Designing a minibinder against a bacterial HicB family antitoxin

Here is our target, a HicB family antitoxin from a type II toxin-antitoxin system: MRYAYPCELTPEEDGGFSASFPDVPEALTCGDDRAEALAMAEDALAVALGAYVRGREDVPRPGPLQPGQVMVAVPSAVAVELAL

And here is the 93-residue binder we start from: NLLSAKNRRKLVNQYKEVLERIDQYSEQSVRRRLIVIAEVIIKYGFTKEESQEVLRSMKDNGISVDEIREVIESLYDRLPGEEVDRLLEILEQ

Co-folded model of the target and the binder:
């Protein structure tokens, strides 16, 4: 089973981006451009979802993709943990 | 993955804002947020001063040293022990 979550990229005044996940509020990060912000978002998502799994809590389900958002897939190692 | 000093400063400020509102979250949600913050501090190359700012904000917003220690110690399973030790040393200063 594969998980992906909508990610909101917000332009910053300095030209960078912040990245947040409506369904996983603990996953906050940023980057100097879209590519870096998305790479950091993938890692932040993995860290946050791992906290749910290790705490034996229900993992948030992905909501619908909204205009302007980008789907971010969970890294394979975390996806295996989620399937167990 | 290391963040630039500019981006680390942005995250420190974002974390302080989250911590200022910590009383609005359940105990489990608080714990999850603390775990993510601590792991990010270690993985993204935060300086001692940046780490102190974040840990101080946790204490200032009513999170006990014992709870912060337990959160950081939970990271031994996933992160290099010397990096976890470093953050624990900063906490205890």
């Amino acid at each position: 089973m594969r998980y992906a979550y909508p990610c909101e990229l917000t332009p910053e005044e300095d030209g960078g981006f912040s990245a947040s996940f409506p369904d996983v509020p603990e996953a906050l990060t940023c980057g100097d451009d879209r590519a870096e912000a998305l790479a950091m978002a993938e890692d932040a998502l993995a860290v946050a979802l791992g906290a749910y799994v290790r705490g034996r809590e229900d993992v948030p389900r992905p909501g619908p993709l909204q205009p302007g958002q980008v789907m971010v897939a969970v890294p394979s190692a975390v996806a295996v943990e989620l399937a167990l | 993955n290391l963040l630039s000093a500019k981006n680390r400063r942005k995250l420190v400020n974002q974390y302080k804002e989250v911590l200022e509102r910590i009383d609005q979250y359940s105990e489990q949600s608080v714990r999850r947020r603390l775990i993510v913050i601590a792991e990010v501090i270690i993985k993204y190359g935060f300086t001692k001063e940046e780490s102190q700012e974040v840990l101080r904000s946790m204490k200032d917003n009513g999170i006990s040293v014992d709870e912060i220690r337990e959160v950081i110690e939970s990271l031994y399973d996933r992160l290099p022990g010397e990096e976890v030790d470093r953050l624990l040393e900063i906490l205890e200063q």

The site spans target strands carrying Ser18 and Leu28 through Gly31, acidic loop residues Asp14, Glu26, Asp32 and Glu57, and a helical surface from Met40 to Arg54. The binder's first helix lies by the strands, its second reaches Glu26 and the helical surface, and its fourth approaches Arg54. All structures and binding effects here are computed from modelled interfaces, not measured. Every mutation is in the binder.

1. Our first mutant combines Lys6→Tyr, Gln14→Lys and Glu39→Arg, and is predicted to bind far more loosely than the starting design. Before, binder Lys6 forms salt bridges with target Asp14 and Asp32, Gln14 grazes the target strands, and Glu39 rests against target Val47. Afterwards, the model cannot place the binder reliably, so we cannot single out a cause.

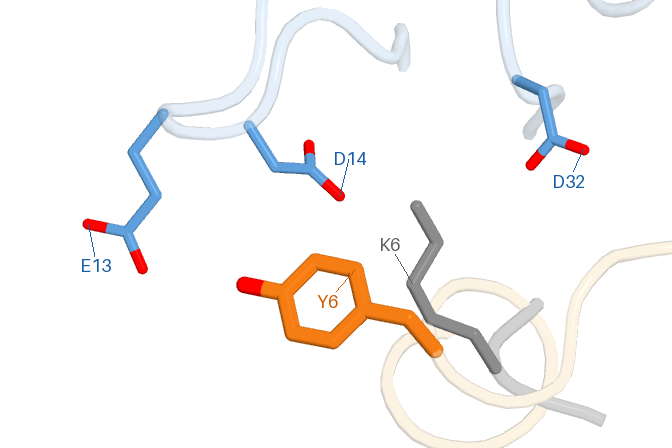
Lys6→Tyr beside target Glu13, Asp14 and Asp32, with the old side chain gray, the new one orange and target residues blue. The close-ups each come from a single predicted structure, whose polar contacts are dashed; the description keeps to bonds found in a majority of the models.

2. With the starting design as the baseline, Arg78→Ile greatly raises predicted affinity. The arginine, in the fourth helix, holds its positive charge close to target Arg54. Isoleucine keeps the contact without the charge, so relief of repulsion is the likely explanation. This becomes the running best.

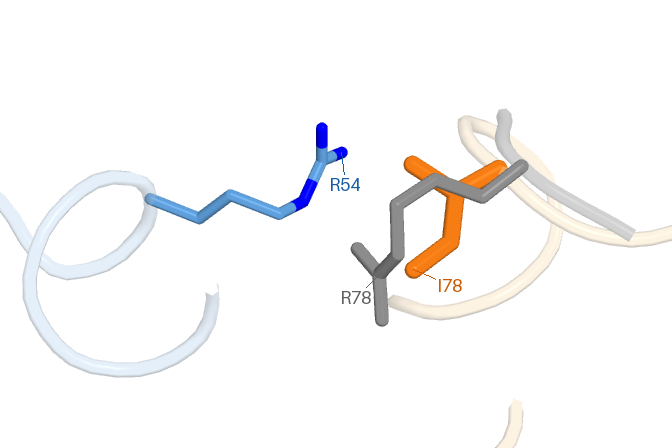
Arg78→Ile beside target Arg54.

3. Next come Leu11→Ile, Val36→Tyr and Tyr44→Arg, and predicted binding worsens. Binder Ile11 meets target Cys30, Tyr36 extends valine's contacts and hydrogen-bonds to the target Leu28 backbone, and Arg44 turns a hydrogen bond with target Asp43 into a salt bridge while losing target Met40. These mostly attractive contacts don't explain the decline.

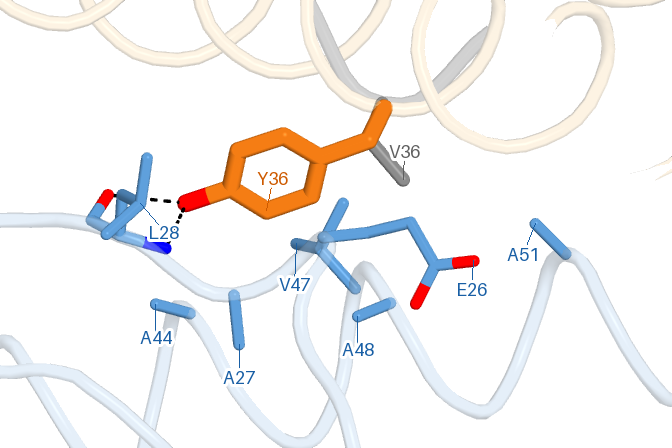
Val36→Tyr among target Glu26, Leu28, Val47 and Ala48.

4. Engineered into the running best, Asp77→Glu preserves predicted binding. The aspartate has no stable target contact, and the longer glutamate only brushes target Arg54, apparently too lightly to matter. We keep aspartate for now.

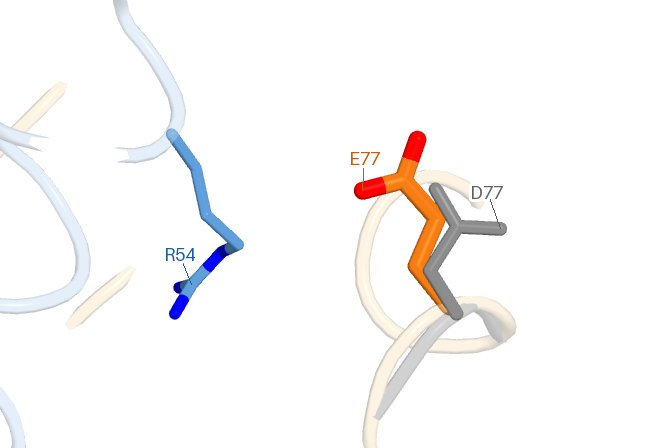
Asp77→Glu near target Arg54.

5. When Gln14→Met, Tyr44→Gln and Asp77→Glu are introduced together, predicted binding improves. Binder Met14 settles against target Ser18 and Leu28, which glutamine only skims, plausibly because a flexible, nonpolar side chain suits this strand surface. Binder Gln44 gives up tyrosine's hydrogen bond to target Asp43, and binder Lys43 loses its salt bridge there. Since Glu77 alone changes little, the gain probably involves position 14, 44 or both. All three mutations carry forward into the new running best.

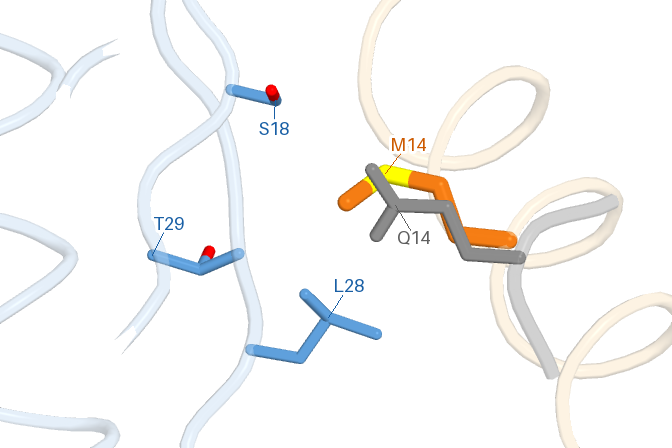
Gln14→Met beside target Ser18, Leu28 and Thr29.

6. The Lys6→Arg mutant likely binds on par with the running best. Arginine retains the salt bridge to target Asp32 but drops the one to Asp14. Either positive side chain seems adequate between these acidic loops, and lysine stays.

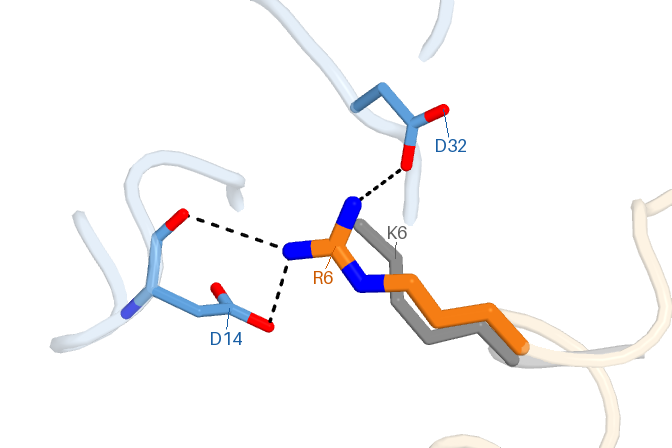
Lys6→Arg beside target Asp14 and Asp32.

7. Against the running best, Glu77→Val keeps predicted affinity at baseline. The faint contact with target Arg54 disappears. With aspartate, glutamate and valine behaving alike, this position looks peripheral, and glutamate remains.

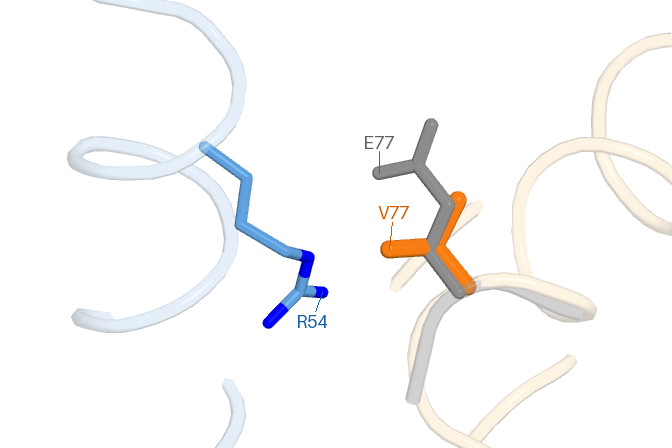
Glu77→Val near target Arg54.

8. Now take Leu3→Phe, Asn7→Asp and Val36→Ala: predicted binding worsens sharply. Binder Phe3 keeps leucine's contacts with target Cys30 and Met40. But Asp7 replaces a hydrogen bond to target Asp32 with a negative charge near Asp32 and Glu36, while Ala36 largely withdraws from target Glu26, Val47 and Ala48. Repulsion and lost packing are both plausible, and we cannot separate them.

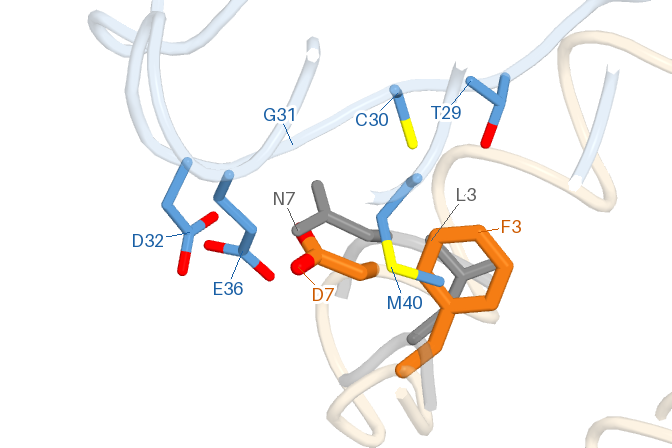
Asn7→Asp and Leu3→Phe near target Cys30, Asp32, Glu36 and Met40.

9. Built into the running best, Leu2→Met, Lys10→Tyr and Arg33→Glu greatly loosen predicted binding. Beforehand, binder Lys10 pairs with target Asp14, while Leu2 lightly touches target Met40 and Arg33 skims target Pro25 and Glu26. The mutant has no dependable modelled placement. Removing positive charge and adding an acid near target Glu26 could hurt, but that is conjecture.

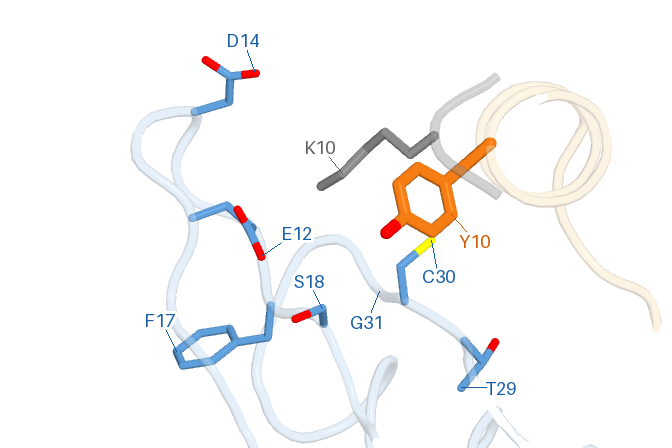
Lys10→Tyr near target Glu12, Asp14 and Cys30.

10. When Lys10→Tyr is introduced alone, predicted binding holds steady. Tyrosine lies against target Asp14 and hydrogen-bonds to it, perhaps compensating for the lost salt bridge. So the previous decline seems to require at least one of the other mutations. We retain lysine.

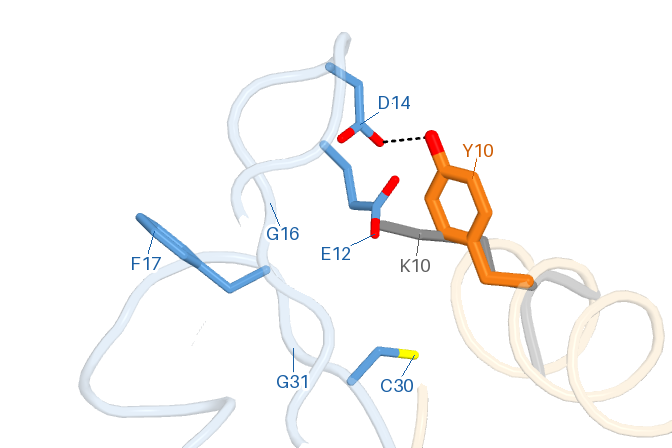
Lys10→Tyr beside target Glu12, Asp14 and Cys30.

11. The mutant with Ile35→Leu, Ser74→Leu and Ile78→Leu is expected to bind about as well as the running best. Binder position 35 loses a marginal contact with target Ala51, position 74 stays out of reach, and Leu78 contacts target Arg54 as isoleucine does. Either aliphatic side chain appears acceptable there, and nothing carries forward.

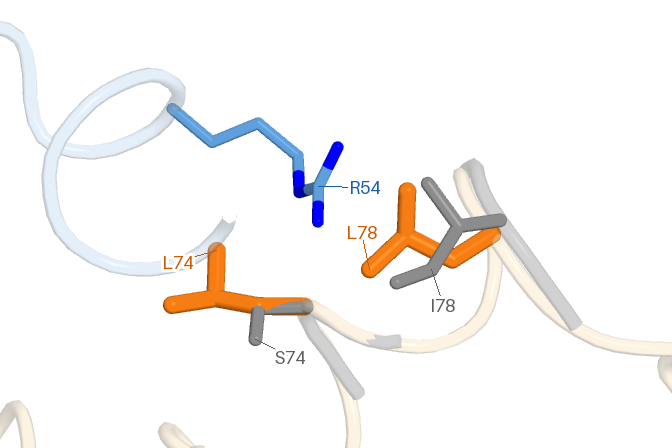
Ile78→Leu and Ser74→Leu with target Arg54.

12. Relative to the running best, Glu39→Lys greatly lowers predicted affinity. Glutamate lies against target Val47, whereas lysine hardly reaches it. The binder shifts, and its Val36 loses Val47 too. Our first mutant also puts a positive charge here, so this position may dislike one despite the target's many acids, though the contacts don't show why.

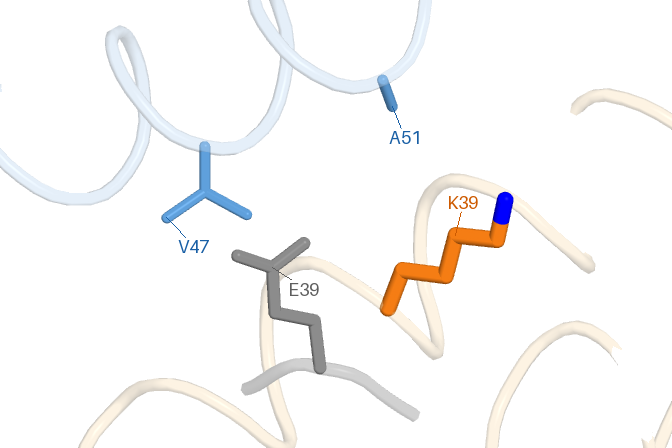
Glu39→Lys near target Val47 and Ala51.

13. For Ser29→Arg, in the second helix, predicted binding holds. Serine grazes target Glu26, and arginine finds no steady partner. Binder Arg33 moves onto target Pro25 and Glu26 while binder Val36 loses target Val47. The extra charge brings no evident benefit, so serine stays.

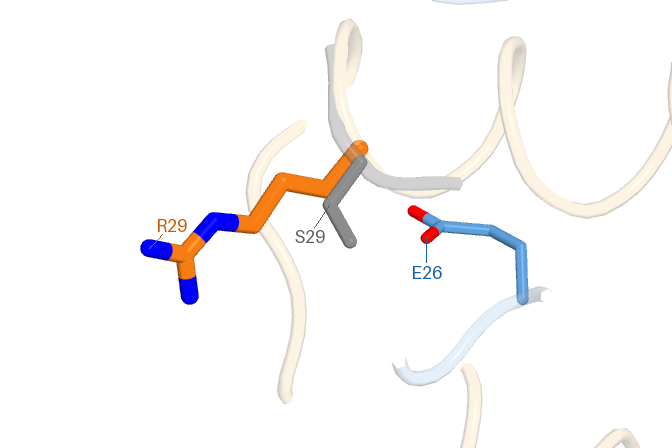
Ser29→Arg near target Glu26.

14. Placed in the running best, Tyr15→Lys loosens predicted binding. Tyrosine only brushes target Leu28, and lysine brushes both Leu28 and Glu26. Binder Lys10 gains a salt bridge to target Glu12, but Met14 trades target Ser18 for Thr29. Perhaps the ring helps position its neighbours, though these contacts leave the cause uncertain.

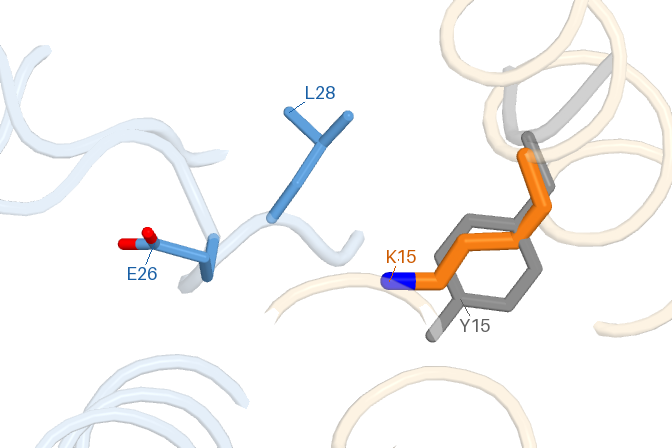
Tyr15→Lys near target Glu26 and Leu28.

15. When Asn7→Ile is introduced, predicted binding declines steeply. Isoleucine still covers target Cys30 and Gly31, but its side chain cannot hydrogen-bond to Asp32. Binder Asn1 also loses target Met40 and Asp43, and Leu3 loses Cys30. Both replacements at position 7, aspartate and isoleucine, lack asparagine's donor group, suggesting that this hydrogen bond helps anchor the first helix.

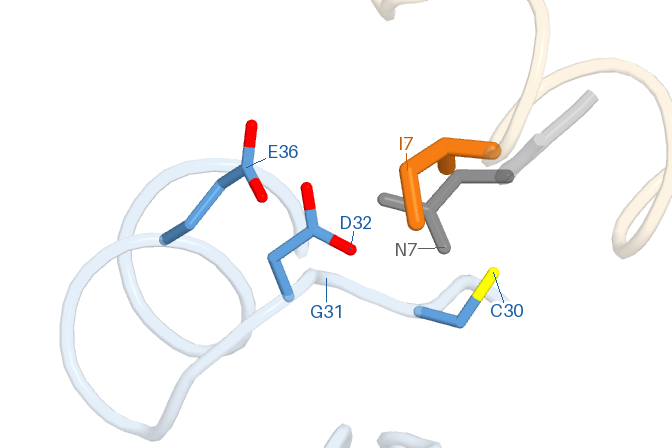
Asn7→Ile beside target Cys30, Gly31, Asp32 and Glu36.

16. With Asn1→Tyr, Glu39→Tyr and Ile78→Tyr, the binder is likely looser than the running best. Binder Tyr1 spreads over target Glu36, Ala39 and Met40 but loses asparagine's hydrogen bond to Asp43. Binder Tyr39 bonds to that aspartate instead, and Tyr78 hydrogen-bonds to target Arg54. Elsewhere, binder Leu3, Met14 and Gln28 lose contacts while Leu11 and Tyr15 gain some. The rings may disturb the fit, but none can be blamed individually.

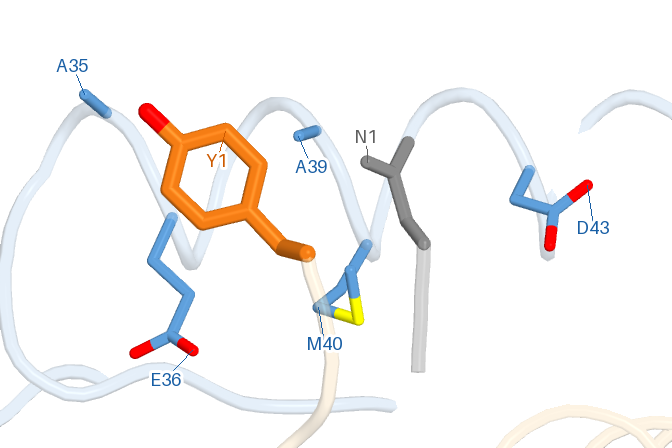
Asn1→Tyr near target Glu36, Ala39, Met40 and Asp43.

The overall best is therefore mutant 5, carrying Gln14→Met, Tyr44→Gln, Asp77→Glu and Arg78→Ile. Its interface is confidently modelled, and it is predicted to bind far better than the start: NLLSAKNRRKLVNMYKEVLERIDQYSEQSVRRRLIVIAEVIIKQGFTKEESQEVLRSMKDNGISVDEIREVIESLYEILPGEEVDRLLEILEQ

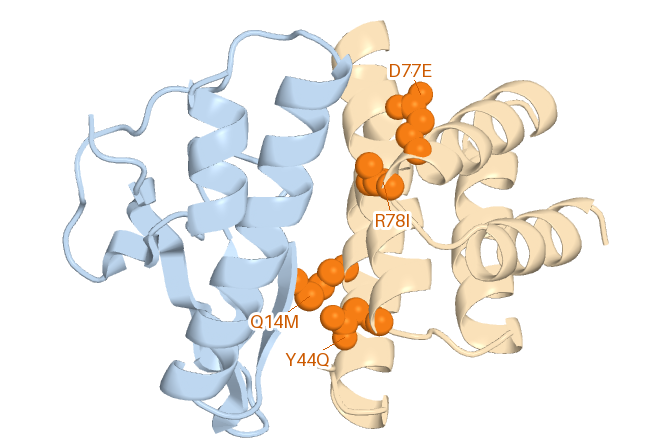
The final complex, with the target pale blue, the binder pale orange and side chains that differ from the start as orange spheres.

So what does this target want? The predictions favor an uncharged, aliphatic residue at binder position 78, isoleucine or leucine, against target Arg54. They favor keeping binder Asn7 as a hydrogen-bond donor to target Asp32, flanked by lysine or arginine at 6 and lysine or tyrosine at 10. Binder Met14 against the target strands is favored in company with Gln44, and Tyr15 is worth retaining.

On the second helix, the favored design keeps Val36 and Glu39 against target Val47. Binder Arg32 pairs with target Glu26 and Glu57, and Gln28 hydrogen-bonds to Glu57, although neither binder position is varied here. Position 77 looks tolerant.

The predictions argue against positive charge at binder positions 39 and 78, lysine at 15, and a greasy or probably an acidic residue at 7. Shrinking or enlarging Val36 is suspect, though seen only in combinations. And extra contacts from larger side chains do not by themselves promise tighter predicted binding.